# Interface chemistry of a minibinder against a fungal N-acetyltransferase domain

One arginine of the target met the starting binder's helix at two successive turns, hydrogen-bonding to both a histidine and a threonine. It belonged to the N-acetyltransferase domain of the mitochondrial amino-acid acetyltransferase from *Pyrenophora tritici-repentis*, which the 64-residue binder engaged through a helix, a long loop and two strands. Nothing was measured in the laboratory: all structures and outcomes were computed predictions.

Target sequence: NPSIELADDPRINFPKLVDLIDDSFQRKLHPKNYLDRIHGRVAGIIIAGDYEGGAICTWETPKSLQGATPPSVLTPDSPYWIPYLDKFAVLTSSQGSGGVSDIVWAALTRTCFPDGVVWRSRTSNPVNKWYQERSMGMWKLPGDQWTMFWTTEGIVGGWEQGKWGDVDDAKKRD

Starting binder: SDVDTSGFSPSEKALFEIHERLTAADDDDSDNNAPSSSRAPGARGIVLILDYQGEMKEYLIEVN

Predicted starting complex, target first:
């Protein structure tokens, strides 16, 4: 089935993408482990300029809803797969300018996933004010180390309305 | 995790399960960085998106 494979797509300079992530996060990405983790689940890739900024988005679903065979085609309307902003990276030399982050964010929220996107950030992250200003909702997760954010009411409201299935019901079926 | 989720809404249960899986699997979970200041005019960007038919689409975005 169709998927984006970061290391194999000729439109993507994968070593350069890794360099961007390493620089932005100030730590080395483990590329083989990362590729193995996201294999078959890449939802979108954003690259701004000459790799001054970018994002990697994945399709995610609750663990208890993964018991059935996934659909052969993933869509934003799938009742158990949502787009998740896994990596949001801007070169440290380009941070502080603001334009690159805004370009990537606009592409993410207007072009890629206008119906919504979800992400996490450490609760202590000084960037969280920037995230809060751009979110529809947020939740300081139990354990107090992570805050979850989302851009639209609709991306989370389907579970509240039973549209995307009930996690407790899926567990009972197992 | 030992967290009691019985009082969570359906959305909270779903998001928390995603959170737990990501935390268990990801040892490179550093905070994403998003600088908050000045503009960088004239840069160009590209967007590559997997569409609903599974085809990669490329978009050119303009930066003012």
């Amino acid at each position: 089935n169709p998927s984006i494979e970061l290391a194999d797509d000729p439109r993507i300079n994968f070593p350069k993408l890794v360099d961007l992530i390493d620089d932005s996060f100030q730590r080395k990405l483990h590329p083989k482990n990362y590729l193995d983790r996201i294999h078959g689940r890449v939802a979108g890739i954003i690259i701004a300029g000459d790799y001054e900024g970018g994002a990697i988005c994945t399709w995610e679903t609750p663990k208890s809803l993964q018991g059935a065979t996934p659909p052969s085609v993933l869509t934003p309307d799938s009742p158990y797969w949502i787009p998740y902003l896994d990596k949001f990276a801007v070169l440290t030399s380009s941070q502080g300018s603001g334009g690159v982050s805004d370009i990537v964010w606009a592409a993410l929220t207007r072009t890629c996933f206008p119906d919504g996107v979800v992400w996490r950030s450490r609760t202590s992250n000084p960037v969280n004010k920037w995230y809060q200003e751009r979110s529809m909702g947020m939740w300081k997760l139990p354990g107090d180390q992570w805050t979850m954010f989302w851009t639209t009411e609709g991306i989370v409201g389907g579970w509240e309305q039973g549209k995307w299935g009930d996690v407790d019901d899926a567990k009972k079926r197992d | 995790s030992d967290v009691d989720t019985s009082g969570f809404s359906p959305s909270e249960k779903a998001l928390f399960e995603i959170h737990e899986r990501l935390t268990a699997a990801d040892d490179d979970d550093s905070d994403n960085n998003a600088p908050s200041s000045s503009r960088a005019p004239g840069a160009r960007g590209i967007v590559l998106i997997l569409d609903y038919q599974g085809e990669m689409k490329e978009y050119l975005i303009e930066v003012n």

Each variant was made from the best design so far, termed the parent. Mutated positions belong to the binder, and their contact partners to the target.

## The first strand and the long loop

What P35F+L50W did was greatly strengthen predicted binding, and this variant became the parent. In the loop, P35 had only grazed the target, whereas F35 lay against a largely hydrophobic patch including F88, V90, V127 and W130. On the first strand, W50 replaced a loosely engaged leucine, resting against target T111 and C112 and hydrogen-bonding to the C112 backbone. Both rings plausibly buried more surface, but the pose also shifted, and neither mutation could be credited alone.

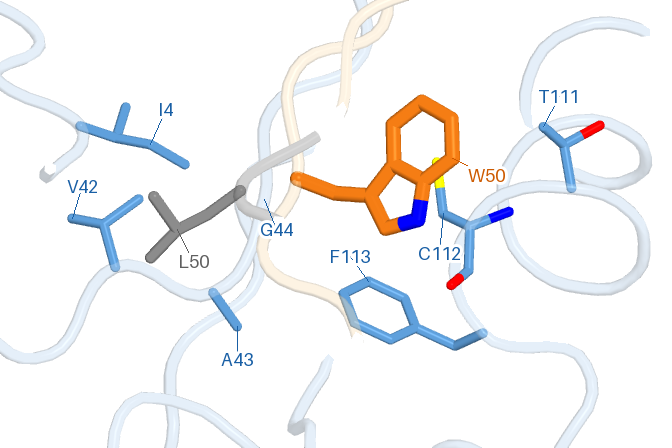
L50W, with the old side chain gray, the new one orange and target residues, including T111, C112 and F113, blue. Each close-up shows one of several predicted models, with close polar atoms joined by dashes; a bond that most other predictions lack is treated as absent in the text.

In terms of predicted binding, N32R+W50L was a large step backward from the parent. Leucine still touched target C112 but lost T111 and the hydrogen bond, which its side chain cannot donate. Loop position 32 made only glancing contacts with either residue. Loss of the indole was therefore the likelier cause, although the arginine may have contributed.

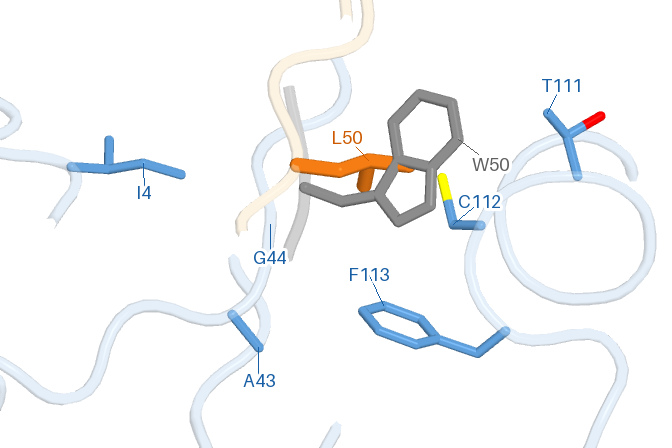
W50L beside target T111, C112 and F113.

For F35P+N64D, the computed call was no real difference, and the parent was kept. Proline gave up the hydrophobic patch, retaining contact with target Q95 and making a backbone hydrogen bond to S101. Position 64 had no stable partner before or after. The phenylalanine thus appeared dispensable, which pointed to W50 as the main source of the earlier gain.

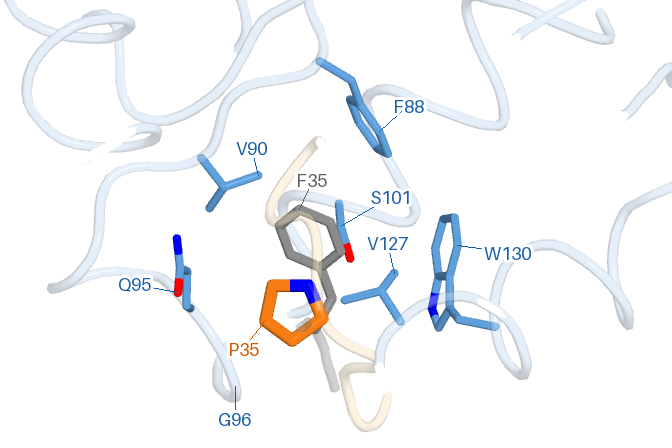
F35P among target F88, Q95, S101 and W130.

## The helix and the strand edge

What K13H+D28T+I49M did was sharply reduce predicted binding. In the helix, K13 had formed a salt bridge with target D168 and touched V167; the shorter, mostly neutral histidine did neither. T28 gained a hydrogen bond to target R120, while M49 kept all the partners of isoleucine, including the backbone pairing with I45. The lost charge pair was a plausible cause, though three mutations and a shifted pose prevented a firm assignment.

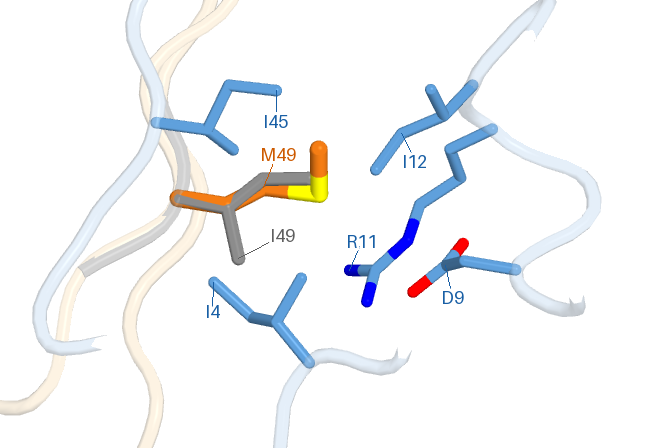
I49M near target I4, R11, I12 and I45.

In modelled binding, F16M+V47L was neither a gain nor a loss, and it was not carried forward. M16 covered target W139 and P142 as phenylalanine had, suggesting that a flexible nonpolar chain could serve at this helix position. L47 preserved the backbone pairing with target I47 and added contact with R11, without net benefit.

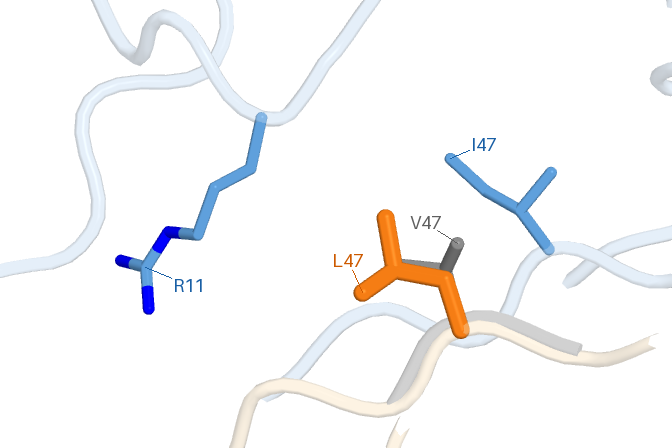
V47L beside target R11 and I47.

The prediction for H19D+Y52V was much weaker binding. H19 had hydrogen-bonded to target R120 while nestling against R120, L141 and W146. Aspartate formed a salt bridge with the arginine but packed only against L141, and V52 merely brushed target P76. The new charge pair apparently could not replace the fit of the ring, although the mutations were not separated.

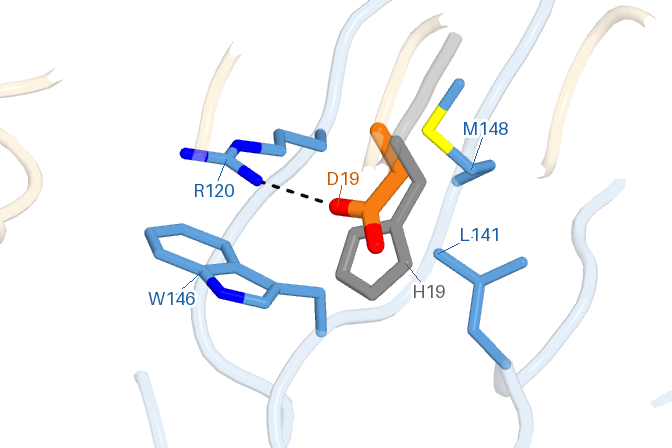
H19D among target R120, L141, W146 and M148.

## The strand and its flanking loops

What L48A+W50L+D51N probably did was weaken predicted binding, so the parent stood. Alanine lost most of the packing of L48 against target I46, A107, T111 and C112, and L50 again forfeited the hydrogen bond to C112. N51 kept its backbone pairing with target A43 and added a hydrogen bond to the P2 backbone, which seemingly did not compensate for the smaller side chains nearby.

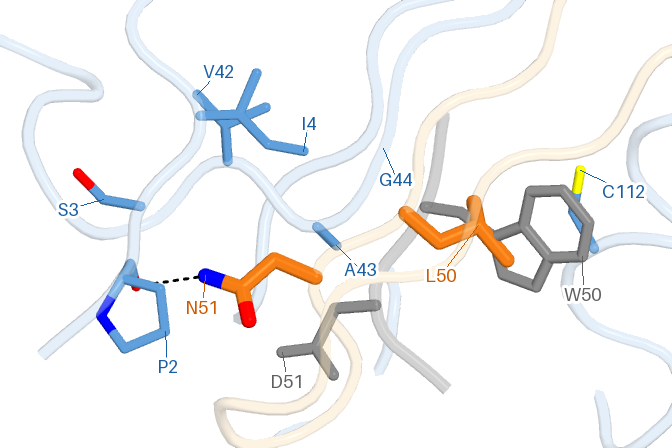
W50L+D51N near target P2, I4, A43 and C112.

In terms of predicted binding, F35P+L48S was an improvement, and it became the parent. S48 gave up the leucine's packing but paired with the backbone of target I47, previously the partner of binder V47, suggesting a slip in strand register. This time P35 stayed against target F88, V127 and W130. Because F35P had earlier appeared neutral, the rearranged strand was the more likely source of the gain.

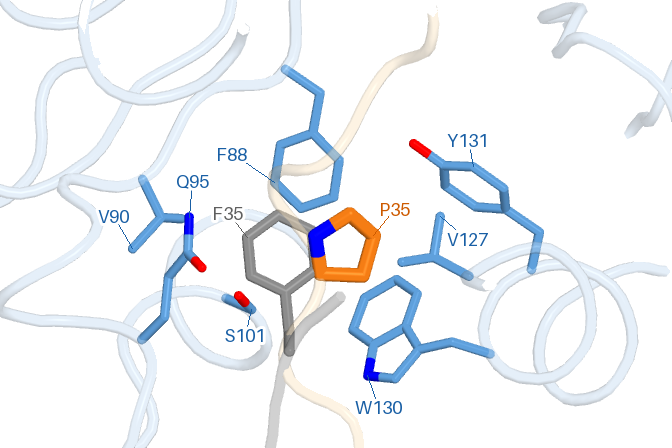
F35P against target F88, V127, W130 and Y131.

For D26G+D27S+Y52K, the computed call was slightly better, and the variant was carried forward. D27 had formed a salt bridge with target R37 but also lay near D86; serine hydrogen-bonded to R37 and, through its backbone, to R120, presumably escaping the repulsion. K52 kept contact with target W59 and exchanged A43 and P76 for V73 and L74, hydrogen-bonding to the L74 backbone. Position 26 remained without a stable partner.

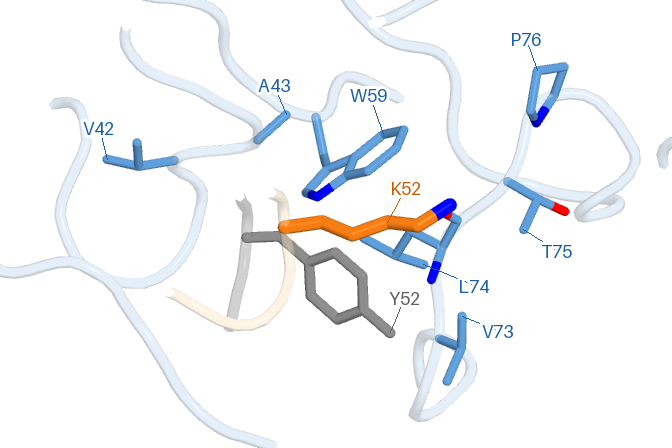
Y52K near target W59, V73, L74 and P76.

## The helix face and the surrounding contacts

What F8K+H19I did was lower predicted affinity. Just ahead of the helix, K8 retained target W139 but lost P142, which the phenyl ring had also covered. I19 reached target Y84 and M148 but lost W146 and both hydrogen bonds to R120. Together with the aspartate variant, this suggested that position 19 benefited from a side chain that could both pack and hydrogen-bond, though neither replacement was tested alone.

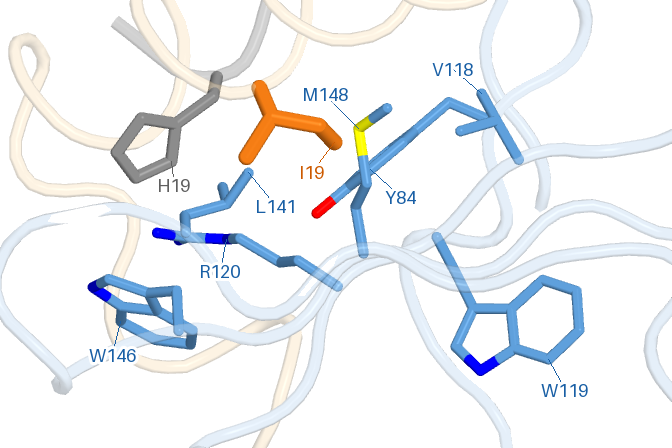
H19I among target Y84, R120, L141, W146 and M148.

In modelled binding, E17Q+D51I was a small step backward. Glutamine kept the hydrogen bonds to target S64 but lost the salt bridge with K171 and the bond to the K63 backbone. I51 added contact with target C112. The mild penalty was consistent with an amide preserving much of the glutamate's polar network while lacking its charge.

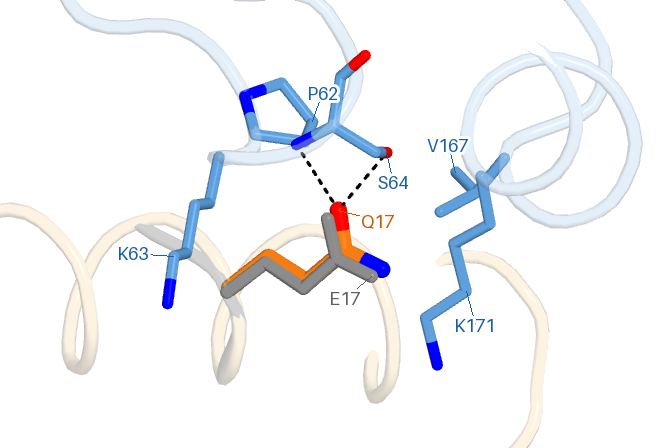
E17Q beside target K63, S64 and K171.

The predicted outcome of R39K+G54H+E62Q was far worse than the parent. K39 hydrogen-bonded to the backbone of target R134, where R39 had simply lain near a like charge. On the second strand, H54 traded a backbone bond with target R11 for one with L74, and Q62 left R110 for I47 and G49. The pose shifted, and binder R21 lost its salt bridge with target E60. The local exchanges alone did not explain so large a loss.

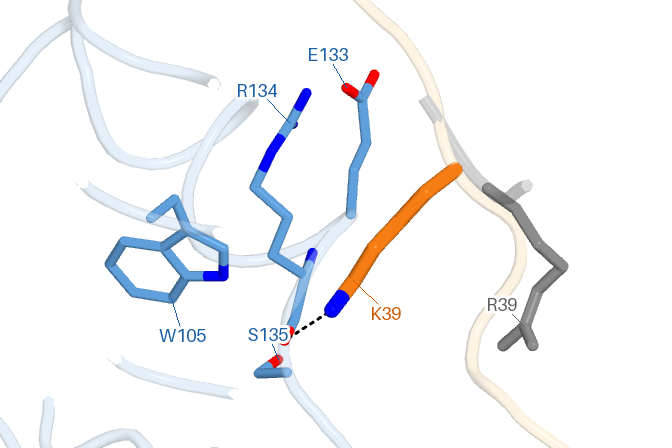
R39K near target E133 and R134, with the old binder laid onto the new pose.

What E12W+L15F+E17M did was greatly reduce expected binding. W12 added contacts with target I155, Q161 and W164, while F15 kept M148 and W150 but moved from W139 and V156 toward I82, V118 and I155. M17 touched only target P62, abandoning every polar bond of the glutamate. That fuller loss may explain why this variant fared worse than the one containing E17Q, although the two larger rings may also have unsettled the helix.

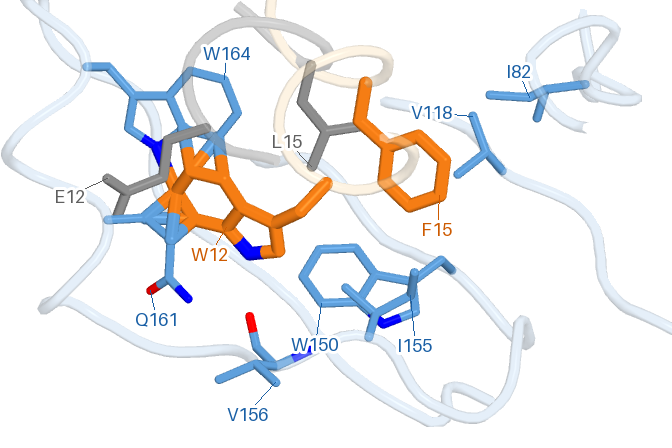
L15F+E12W among target I82, W150, I155 and W164.

In terms of predicted binding, A14L+A34Q fell behind the parent. Both larger side chains found new target partners, P62 and L65 for L14, and Q95 and V127 for Q34. However, binder E17 lost its bond to the target K63 backbone, binder I18 left target I82, and binder D28 lost its salt bridge with target R122. Added bulk may have displaced more useful contacts.

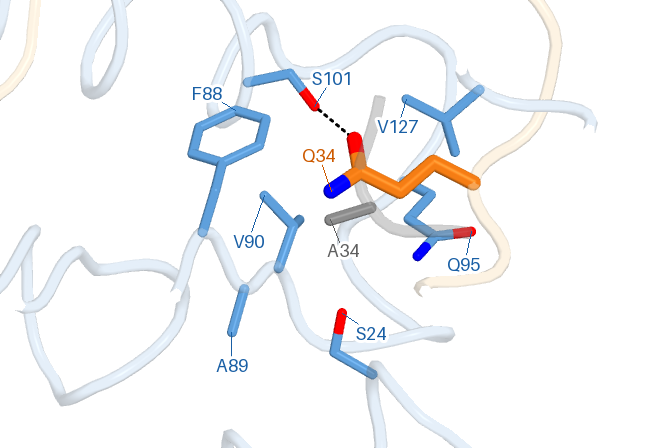
A34Q near target F88, V90, Q95 and S101.

## The interface as a whole

The best design carried D26G+D27S+L48S+L50W+Y52K. It was predicted to bind far better than the starting design, with a confidently modelled interface.

Final binder: SDVDTSGFSPSEKALFEIHERLTAAGSDDSDNNAPSSSRAPGARGIVSIWDKQGEMKEYLIEVN

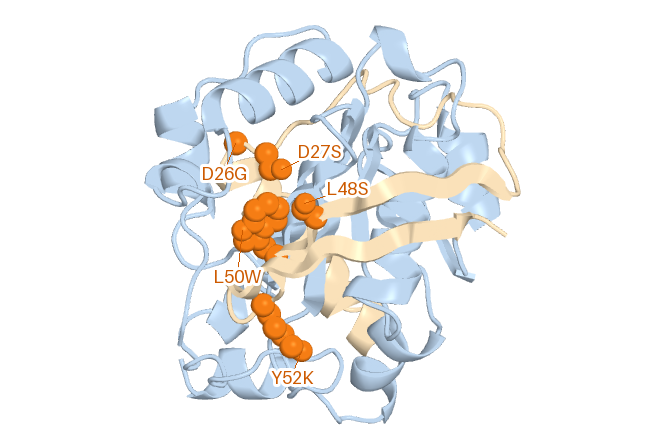
The final complex, with the target pale blue, the binder pale orange and side chains that differ from the start as orange spheres.

On the binder's first strand, the predictions favored backbone pairing with the target, serine at 48 and tryptophan at 50. The tryptophan's environment varied with strand register: in the final model it lay against target I4, R11, I12, I45 and I47 and hydrogen-bonded to D9, while binder I49 covered target T111 and C112. In the binder's loop, either proline or phenylalanine served at 35, and a neutral polar residue appeared to suit 27.

Along the binder's helix, the predictions favored a cation at 13 for target D168, glutamate at 17 for target S64 and K171, and histidine at 19 for target R120. Nonpolar binder residues at 8, 15 and 16 covered the surface around target W139. Because mutations always came in groups, the changes to avoid remained inferences: shrinking W50 to leucine, removing the helix's polar anchors, enlarging the residues at 12, 14, 15 or 34, and altering 39, 54 and 62 together.